# Design review: a nanobody against a Rieske domain-containing protein

The target is a Rieske domain-containing protein from Alicyclobacillaceae; the sequence may be one domain of it. Residues are numbered sequentially along each chain as shown.

Target sequence: MSLVKVASLPALQEQSMQRVRVNDTDVLLLWVNGTVYAVSDTCTHARVSLADGWLEGDILCCPRHGGKFDLKTGKAVAFPAIRSLPKYLVHVDGEDVYVDVE

Starting nanobody, the first incumbent: QVQLQESGGGLVQAGGSLRLSCAASRSSDRIVLMNWYRQPPGMQRELVATIDRDGSPFYADSVKGRFTISRDRARNTVYLQMNSLKPEDTGVYYCNAIAVPRGSFYGLSYWGQGTQVTVSS

A model of the two together, with the target as the first chain:
Amino acid sequence: MSLVKVASLPALQEQSMQRVRVNDTDVLLLWVNGTVYAVSDTCTHARVSLADGWLEGDILCCPRHGGKFDLKTGKAVAFPAIRSLPKYLVHVDGEDVYVDVE
Amino acid sequence: QVQLQESGGGLVQAGGSLRLSCAASRSSDRIVLMNWYRQPPGMQRELVATIDRDGSPFYADSVKGRFTISRDRARNTVYLQMNSLKPEDTGVYYCNAIAVPRGSFYGLSYWGQGTQVTVSS
Repeated sequence: MSLVKVASLPALQEQSMQRVRVNDTDVLLLWVNGTVYAVSDTCTHARVSLADGWLEGDILCCPRHGGKFDLKTGKAVAFPAIRSLPKYLVHVDGEDVYVDVE
Repeated sequence: QVQLQESGGGLVQAGGSLRLSCAASRSSDRIVLMNWYRQPPGMQRELVATIDRDGSPFYADSVKGRFTISRDRARNTVYLQMNSLKPEDTGVYYCNAIAVPRGSFYGLSYWGQGTQVTVSS
């Protein structure tokens, strides 16, 4: 378990999405409905950044053809997305957000 | 807010062609995706074609090679060219846009009123 401090919680709450790099992994942080999520920033359908996409409730949408991923499970929920999006462990301590990408 | 107006539906014989248009109102919202859906009689609405912000198209397997989605950025209009029509293509065709308001990351879905396409044998 290798938690890395990656963000300020208040800043993430204000921005809704924040792209961070943890070691060699591009991670997208999201503040959605009172929960912090950490997922791979790279869409599994196309090699594009999901930071350029949009949200529909708890669903993260890829900017290429609108592939969709459920943030709660990481599961692809709308074609052309098929493969699950990697999710990472999140720990919040006070105002600090930590992520484990391993 | 985005308002969508479809046109171009009608009655056509099998093997024929139709071109649907979807004019989108101008808006400060960023349109990130434009879709055509159809609802066949007695069935659920289904995706037909998608065009993303870069102009890259995506098609349902049932229409690949027969339908072409395109757009005219100057007229803020998306088209669906439907060739080699089959009776199975009969249904109400809906234009759909996903738009993200300025200062937001949340997409909102907007729908046109639909246009009837009837393909007779």

Structures and effects alike are computed, not measured: each effect comes from comparing how a structure prediction model rated the interfaces.

## Gly107→Tyr

This variant placed a large aromatic side chain at binder position 107, in CDR3. Computed binding went down sharply, and the starting design stayed the incumbent. Gly107 had no side chain to offer; its contribution was a hydrogen bond between its backbone and that of target Leu55. With Tyr107 the model gave no reliable placement, so the new contacts cannot be read. A plausible reason is that the bulky ring did not fit where glycine had sat against the target.

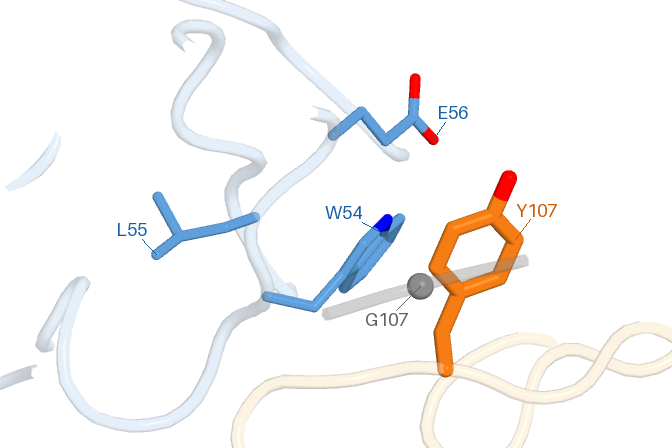
Gly107→Tyr near target Trp54, Leu55 and Glu56, with the old side chain in gray, the new one in orange and the target's residues in blue. Each close-up shows one of several predicted models, with close polar atoms joined by dashes; the text counts only contacts that most of the models share.

## Asp52→Phe + Tyr106→Met + Gly107→Met

One replacement fell in CDR2 and two in CDR3. Together they were predicted to destabilize the complex severely, and the incumbent was kept. Asp52 had formed a salt bridge with target Arg64, packed against Arg64 and His65, and used its side chain to hydrogen-bond the backbone of His65. Tyr106 had packed against Leu55, next to the backbone pairing of Gly107. No trustworthy pose emerged for the variant. Phenylalanine cannot replace a negative charge opposite arginine, which may have contributed, but the three changes cannot be separated here.

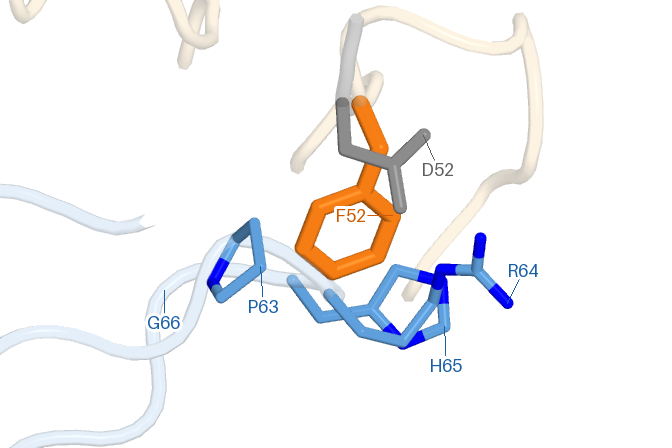
Asp52→Phe, laid onto the earlier design's pose, near target Pro63, Arg64, His65 and Gly66.

## Tyr106→Val

Here the CDR3 tyrosine gave way to a much smaller aliphatic residue. The variant was predicted to bind more weakly, so the incumbent did not change. Tyr106 had packed against target Leu55, whereas Val106 made only marginal contact with it. The neighboring Phe105 also lost its packing against Gln15. The likeliest reading is that valine was too small to cover Leu55 as tyrosine had.

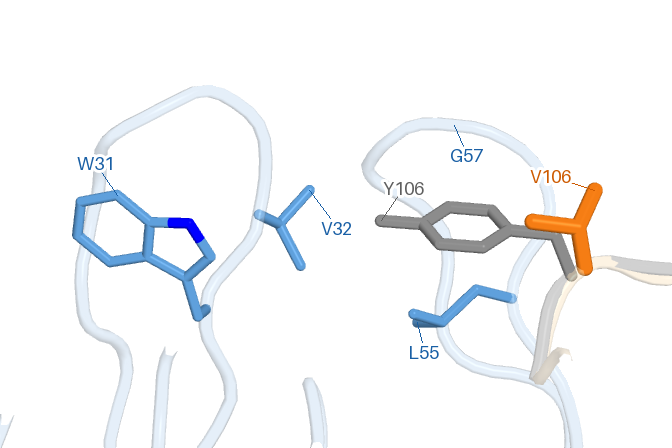
Tyr106→Val near target Trp31, Val32, Leu55 and Gly57.

## Ile98→Leu

This replacement exchanged one aliphatic CDR3 residue for another of the same size. The modelled interface deteriorated badly, and the incumbent stood. Ile98 had packed against target Trp54; Leu98 only grazed Trp54 and Glu56. Since the two side chains are almost equally hydrophobic, the difference probably lay in shape: isoleucine branches next to the backbone, leucine one carbon further out.

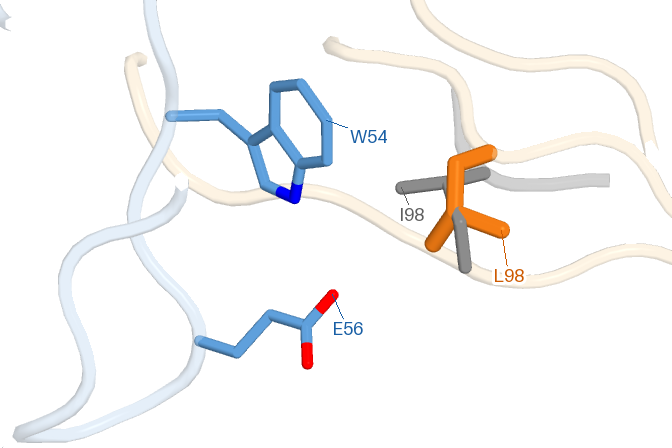
Ile98→Leu near target Trp54 and Glu56.

## Val32→Met

In CDR1, a short branched side chain became a longer, unbranched one. This variant was predicted to bind more tightly and became the new incumbent. Val32 had packed against target Trp54, and Met32 did the same, so the listed contacts do not show where the gain arose. Methionine's longer, flexible, nonpolar chain may simply have suited the broad face of a tryptophan better.

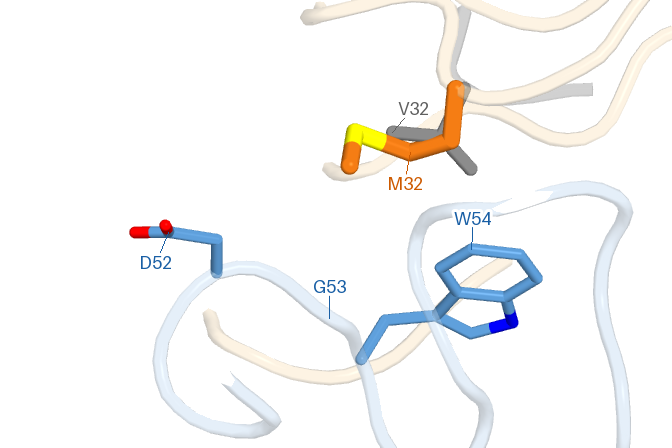
Val32→Met near target Asp52, Gly53 and Trp54.

## Leu33→Pro + Asp52→Gly + Gly107→Thr

These replacements touched all three binding loops of the Met32 design. Affinity was expected to fall steeply, and the Met32 design remained the incumbent. Leu33 had packed against target Trp54 and His65, Asp52 had paired with Arg64, and Gly107 had held its backbone hydrogen bond to Leu55. The model found no dependable pose for the variant. Glycine at position 52 removed the charge facing Arg64, a likely cost, though the share due to each replacement is unknown.

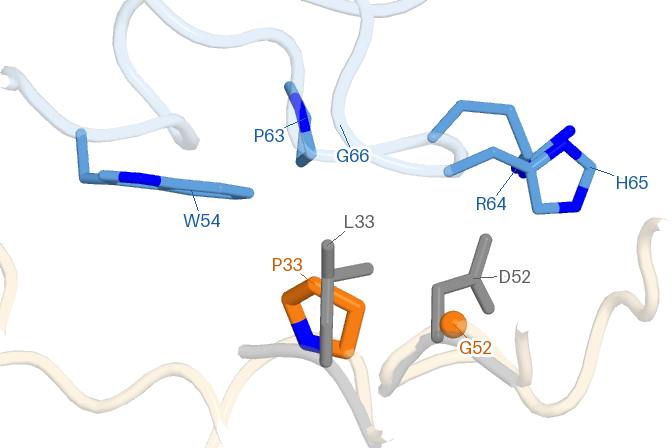
Leu33→Pro and Asp52→Gly, laid onto the earlier design's pose, near target Trp54, Pro63, Arg64, His65 and Gly66.

## Thr50→Val + Pro57→Asp + Tyr106→Phe

Two CDR2 residues and one in CDR3 changed together. Computed binding went down, and the incumbent was retained. On paper the replaced residues kept their roles: Val50 packed against target His65, which Thr50 had scarcely reached; Asp57 preserved the backbone hydrogen bond to His65; and Phe106 still packed against Leu55. The visible loss was elsewhere, where Phe105 no longer packed against Gln15. That alone hardly explains the result, and the trio leaves open which replacement did the harm.

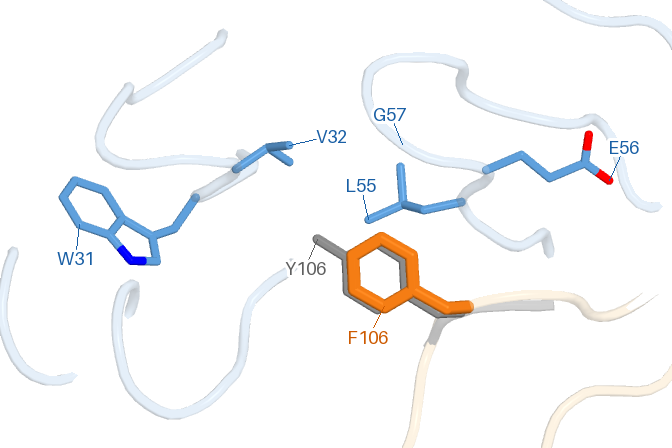
Tyr106→Phe near target Trp31, Val32, Leu55, Glu56 and Gly57.

## Leu33→Val

This variant shortened the CDR1 leucine by one carbon. It was predicted to destabilize the complex, leaving the incumbent in place. Leu33 had packed against both target Trp54 and His65; Val33 kept Trp54 but lost His65. Binder Asp52 gained a side-chain hydrogen bond to the backbone of His65, evidently without making up the difference. The smaller side chain probably could not fill the space between the two target residues.

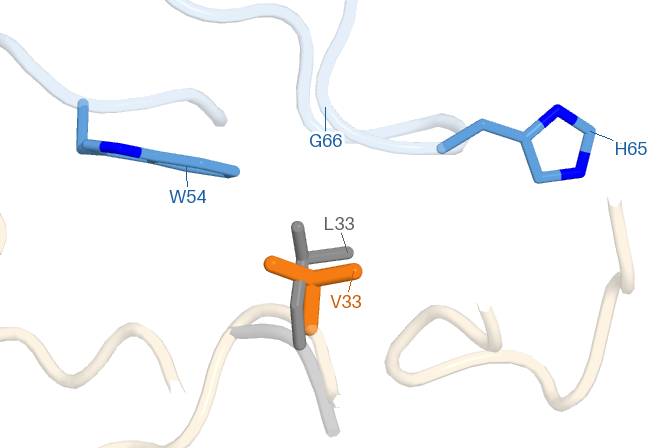
Leu33→Val near target Trp54, His65 and Gly66.

## Gly107→Phe

Position 107 received an aromatic side chain without a hydroxyl group. The modelled interface became much worse, and the incumbent held. This time the pose could be read: Phe107 kept the backbone pairing with target Leu55 and added packing against Trp54 and Glu56. Phe105 gained packing against Leu55 but lost Gln15. The added contacts do not explain the drop; one possible reason is that a large side chain at this position carried a cost the contact list does not show.

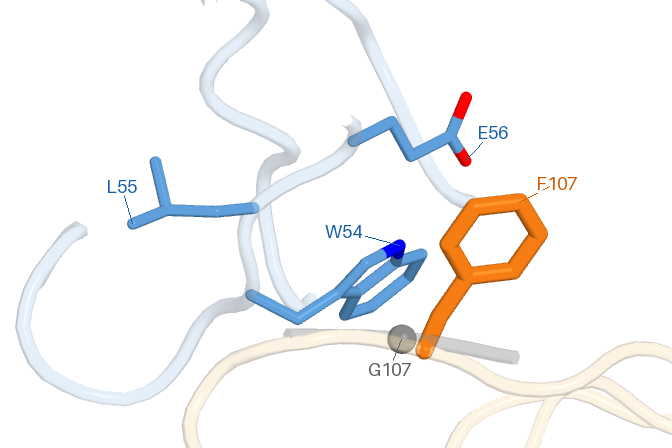
Gly107→Phe near target Trp54, Leu55 and Glu56.

## Leu33→Thr + Phe58→Tyr + Tyr106→Phe

This variant combined one replacement from each loop. It was predicted to bind far more weakly, so the incumbent survived. Thr33 made only slight contact with target Trp54 and none with His65, both of which Leu33 had packed against. Phe58 had packed against His65 and Phe79, while Tyr58 merely brushed Phe79. Phe106 kept its packing against Leu55. Around them, Asp52 lost its packing against His65 and Ser56 lost both its hydrogen bonds to that residue, although Asp54 gained packing against Arg64. The weakened grip on His65 is a reasonable suspect, but not one that can be pinned on a single replacement.

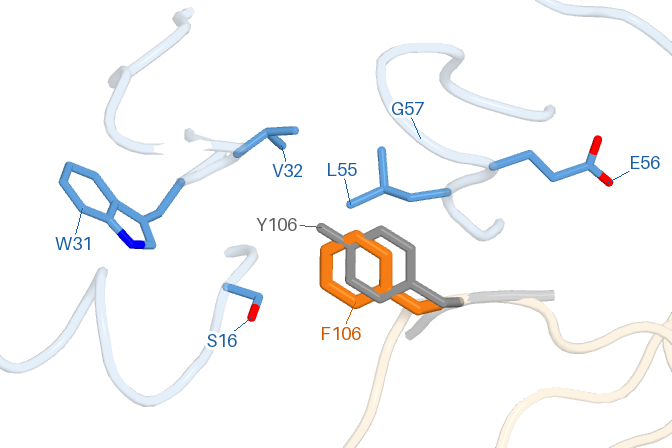
Tyr106→Phe near target Ser16, Trp31, Val32, Leu55, Glu56 and Gly57.

## Met32→Thr + Thr50→Gln + Asp52→Gln

Three polar, uncharged side chains went into CDR1 and CDR2. Computed binding collapsed, and the Met32 design continued as the incumbent. Met32 had packed against target Trp54, Thr50 had made slight contact with His65, and Asp52 had formed a salt bridge with Arg64 while packing against both Arg64 and His65. The variant had no pose firm enough to interpret. It gave up a nonpolar contact and a negative charge at once, and either loss could plausibly have hurt.

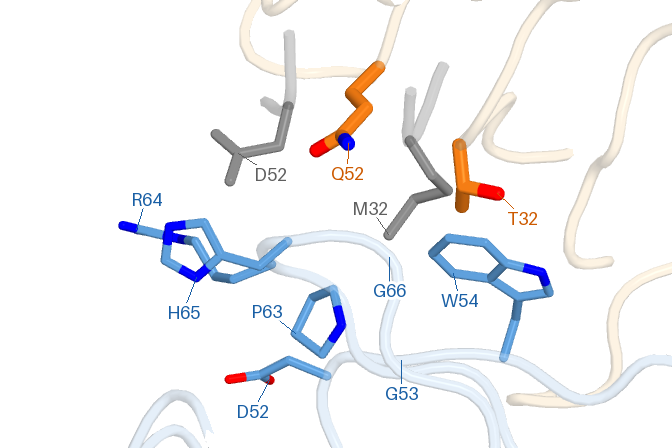
Asp52→Gln and Met32→Thr near target Asp52, Gly53, Trp54, Pro63, Arg64, His65 and Gly66.

## Asp52→Met

Here the CDR2 aspartate was replaced alone, by a longer nonpolar residue. Affinity was expected to be greatly reduced, and the incumbent was unchanged. Asp52 had paired with target Arg64 and packed against Arg64 and His65; the model offered no credible arrangement for Met52. This variant isolates the position, and the loss fits the removal of a negative charge that had faced a positive one.

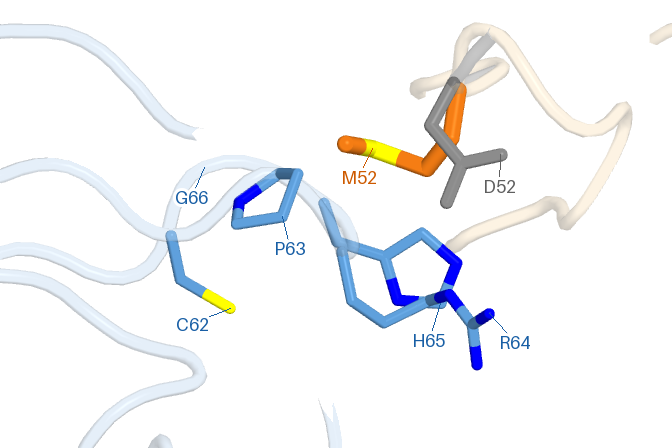
Asp52→Met, laid onto the earlier design's pose, near target Cys62, Pro63, Arg64, His65 and Gly66.

## Phe105→Val

A large aromatic residue in CDR3 became a compact aliphatic one. The modelled interface improved, and this variant took over as the incumbent. Phe105 had packed against target Gln15, Ser16 and Met17, with a backbone-to-backbone hydrogen bond to Leu55. Val105 kept that hydrogen bond and the packing against Ser16 and Met17, gave up Gln15, and gained packing against Leu55. Trading contact with a polar glutamine for contact with a nonpolar leucine may suit a small hydrophobic side chain.

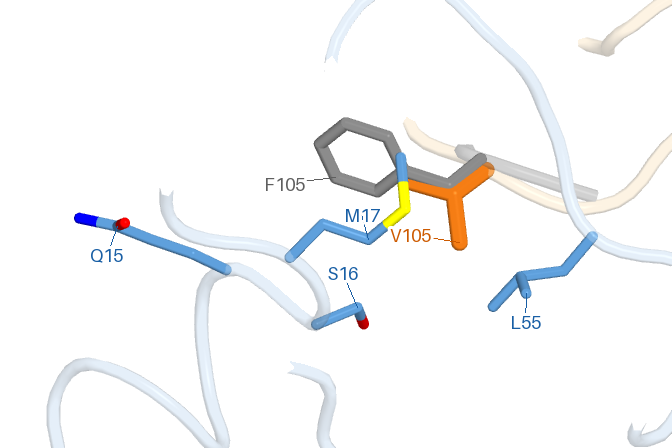
Phe105→Val near target Gln15, Ser16, Met17 and Leu55.

## Phe58→Leu + Ile98→Val + Ser109→His

One CDR2 residue and two in CDR3 changed in the Val105 design. The combination was predicted to bind more tightly and became the incumbent. Leu58 packed against target His65, Phe79 and Pro80, just as Phe58 had, and Val98 packed against Trp54, as Ile98 had. The new feature was at position 109: Ser109 had no steady contact with the target, whereas His109 hydrogen-bonded to Glu56. That bond may have helped, but the three replacements were never tested apart, so none can claim the gain.

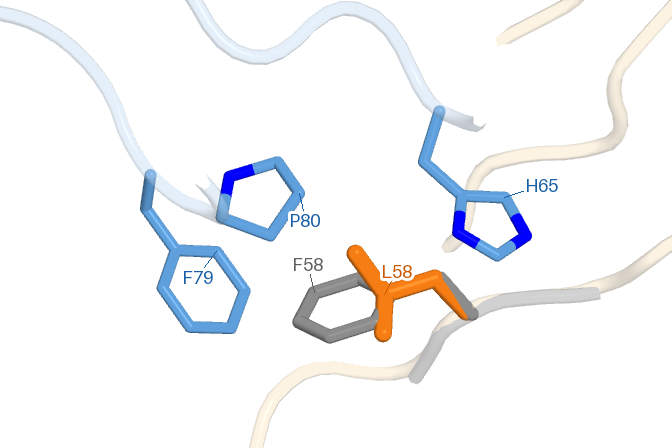
Phe58→Leu near target His65, Phe79 and Pro80.

## Asp54→Ser

This CDR2 replacement exchanged a charged side chain for a small polar one. Computed binding stayed about level, and the incumbent was kept. Asp54 had formed a salt bridge with target Arg64, which Ser54 hardly touched. Ser56 also lost its packing against Arg64. Meanwhile Asp52 gained packing against Arg64 and a side-chain hydrogen bond to the backbone of His65, which may have offset the losses.

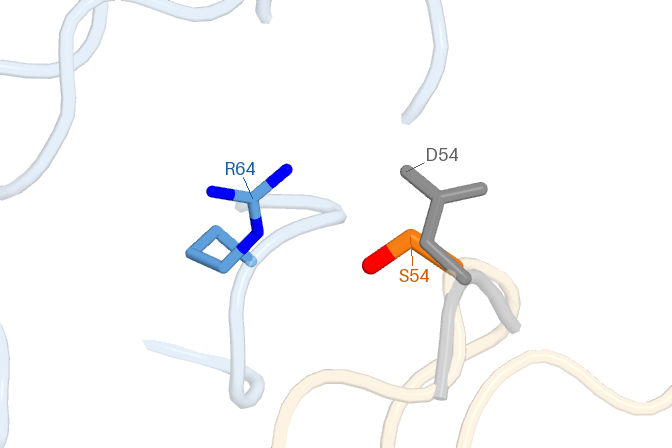
Asp54→Ser near target Arg64.

## Asp54→Gly

At the same position, the side chain was removed altogether. The predicted affinity was again essentially unchanged, and the incumbent remained. Gly54 had no steady contact with the target, so the salt bridge to Arg64 was gone, as was the packing of Ser56 against Arg64. Asp52 again picked up packing against Arg64 and a hydrogen bond to the backbone of His65. With Asp52 still supplying a negative charge, a second one appears to have been dispensable.

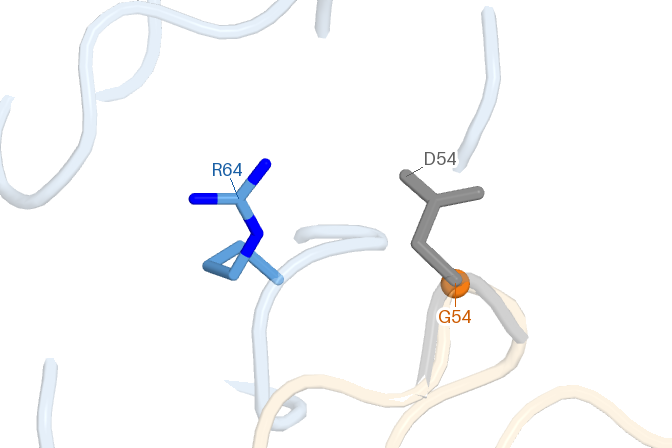
Asp54→Gly near target Arg64.

## Val100→Leu

This variant enlarged an aliphatic CDR3 side chain by one carbon. It was predicted to bind about as well as the incumbent, which therefore stayed. Both Val100 and Leu100 packed against target Trp54, while Val105 lost its packing against Ser16. The similar nonpolar character of the two residues probably accounts for the small effect.

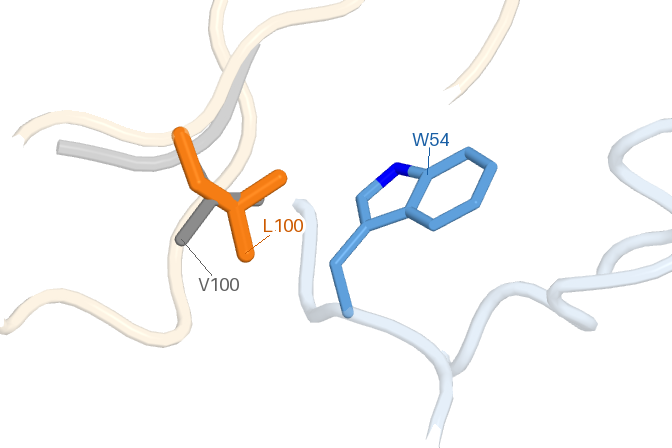
Val100→Leu near target Trp54.

## Gly107→Leu

Position 107 received a branched aliphatic side chain. The complex was predicted to be strongly destabilized, and the incumbent stood. Leu107 kept the backbone hydrogen bond to target Leu55 and packed against Trp54 and Glu56. In exchange, Thr50 lost its packing against His65 and His109 lost its hydrogen bond to Glu56. The new side chain may have disturbed the surrounding contacts more than its own packing repaid.

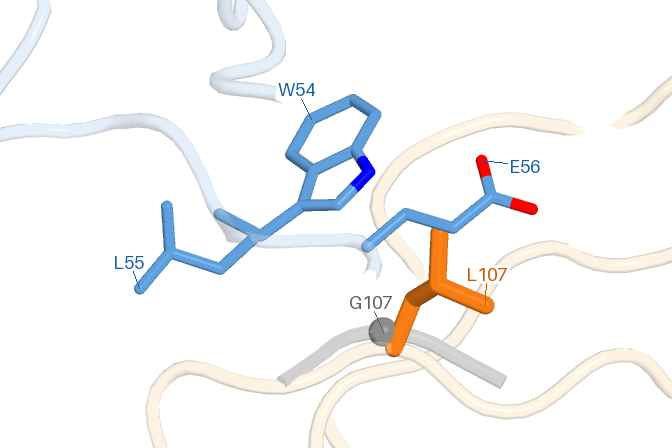
Gly107→Leu near target Trp54, Leu55 and Glu56.

## The overall best design

The best design was the variant that introduced Leu58, Val98 and His109 on top of Met32 and Val105. With these five replacements, it was predicted to bind far more tightly than the starting nanobody.

Final sequence: QVQLQESGGGLVQAGGSLRLSCAASRSSDRIMLMNWYRQPPGMQRELVATIDRDGSPLYADSVKGRFTISRDRARNTVYLQMNSLKPEDTGVYYCNAVAVPRGSVYGLHYWGQGTQVTVSS

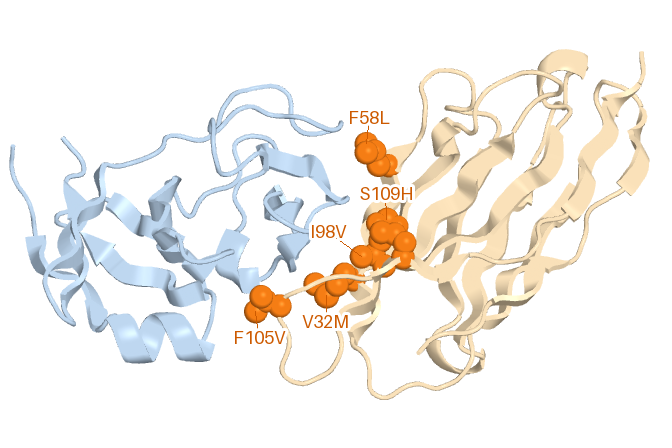
The whole final complex, with the target in pale blue, the binder in pale orange and the side chains that differ from the start as orange spheres.

## What this target wants from a binder

The predictions favor a nonpolar cluster over target Trp54, built from binder positions 32, 33, 98 and 100. Methionine was preferred to valine at 32. Leucine was preferred to valine at 33, where it also reached His65. Position 98 was sensitive to shape: isoleucine and valine both packed well, though valine was tested only in company, while leucine did badly. Position 100 accepted valine or leucine.

Around Arg64 and His65, the predictions favor keeping Asp52. Every replacement there coincided with a large loss, and methionine showed this on its own. Asp54 looked optional while Asp52 was present. Ser56 and Pro57 supplied hydrogen bonds to His65, but neither was tested alone. At position 58, leucine kept the nonpolar contacts with His65, Phe79 and Pro80, though its own effect was not isolated.

Along Leu55, the predictions favor valine at 105 and a large side chain at 106. Tyrosine clearly outdid valine at 106; phenylalanine kept the packing, but appeared only in combinations that fared worse. Gly107 is best left alone, since tyrosine, phenylalanine and leucine each brought a large predicted loss, even when the backbone hydrogen bond survived. Histidine at 109 offers a plausible hydrogen bond to Glu56, with its individual value still open.

The main things to avoid are losing the negative charge at 52, adding a side chain at 107, and shrinking the residues at 33 or 106.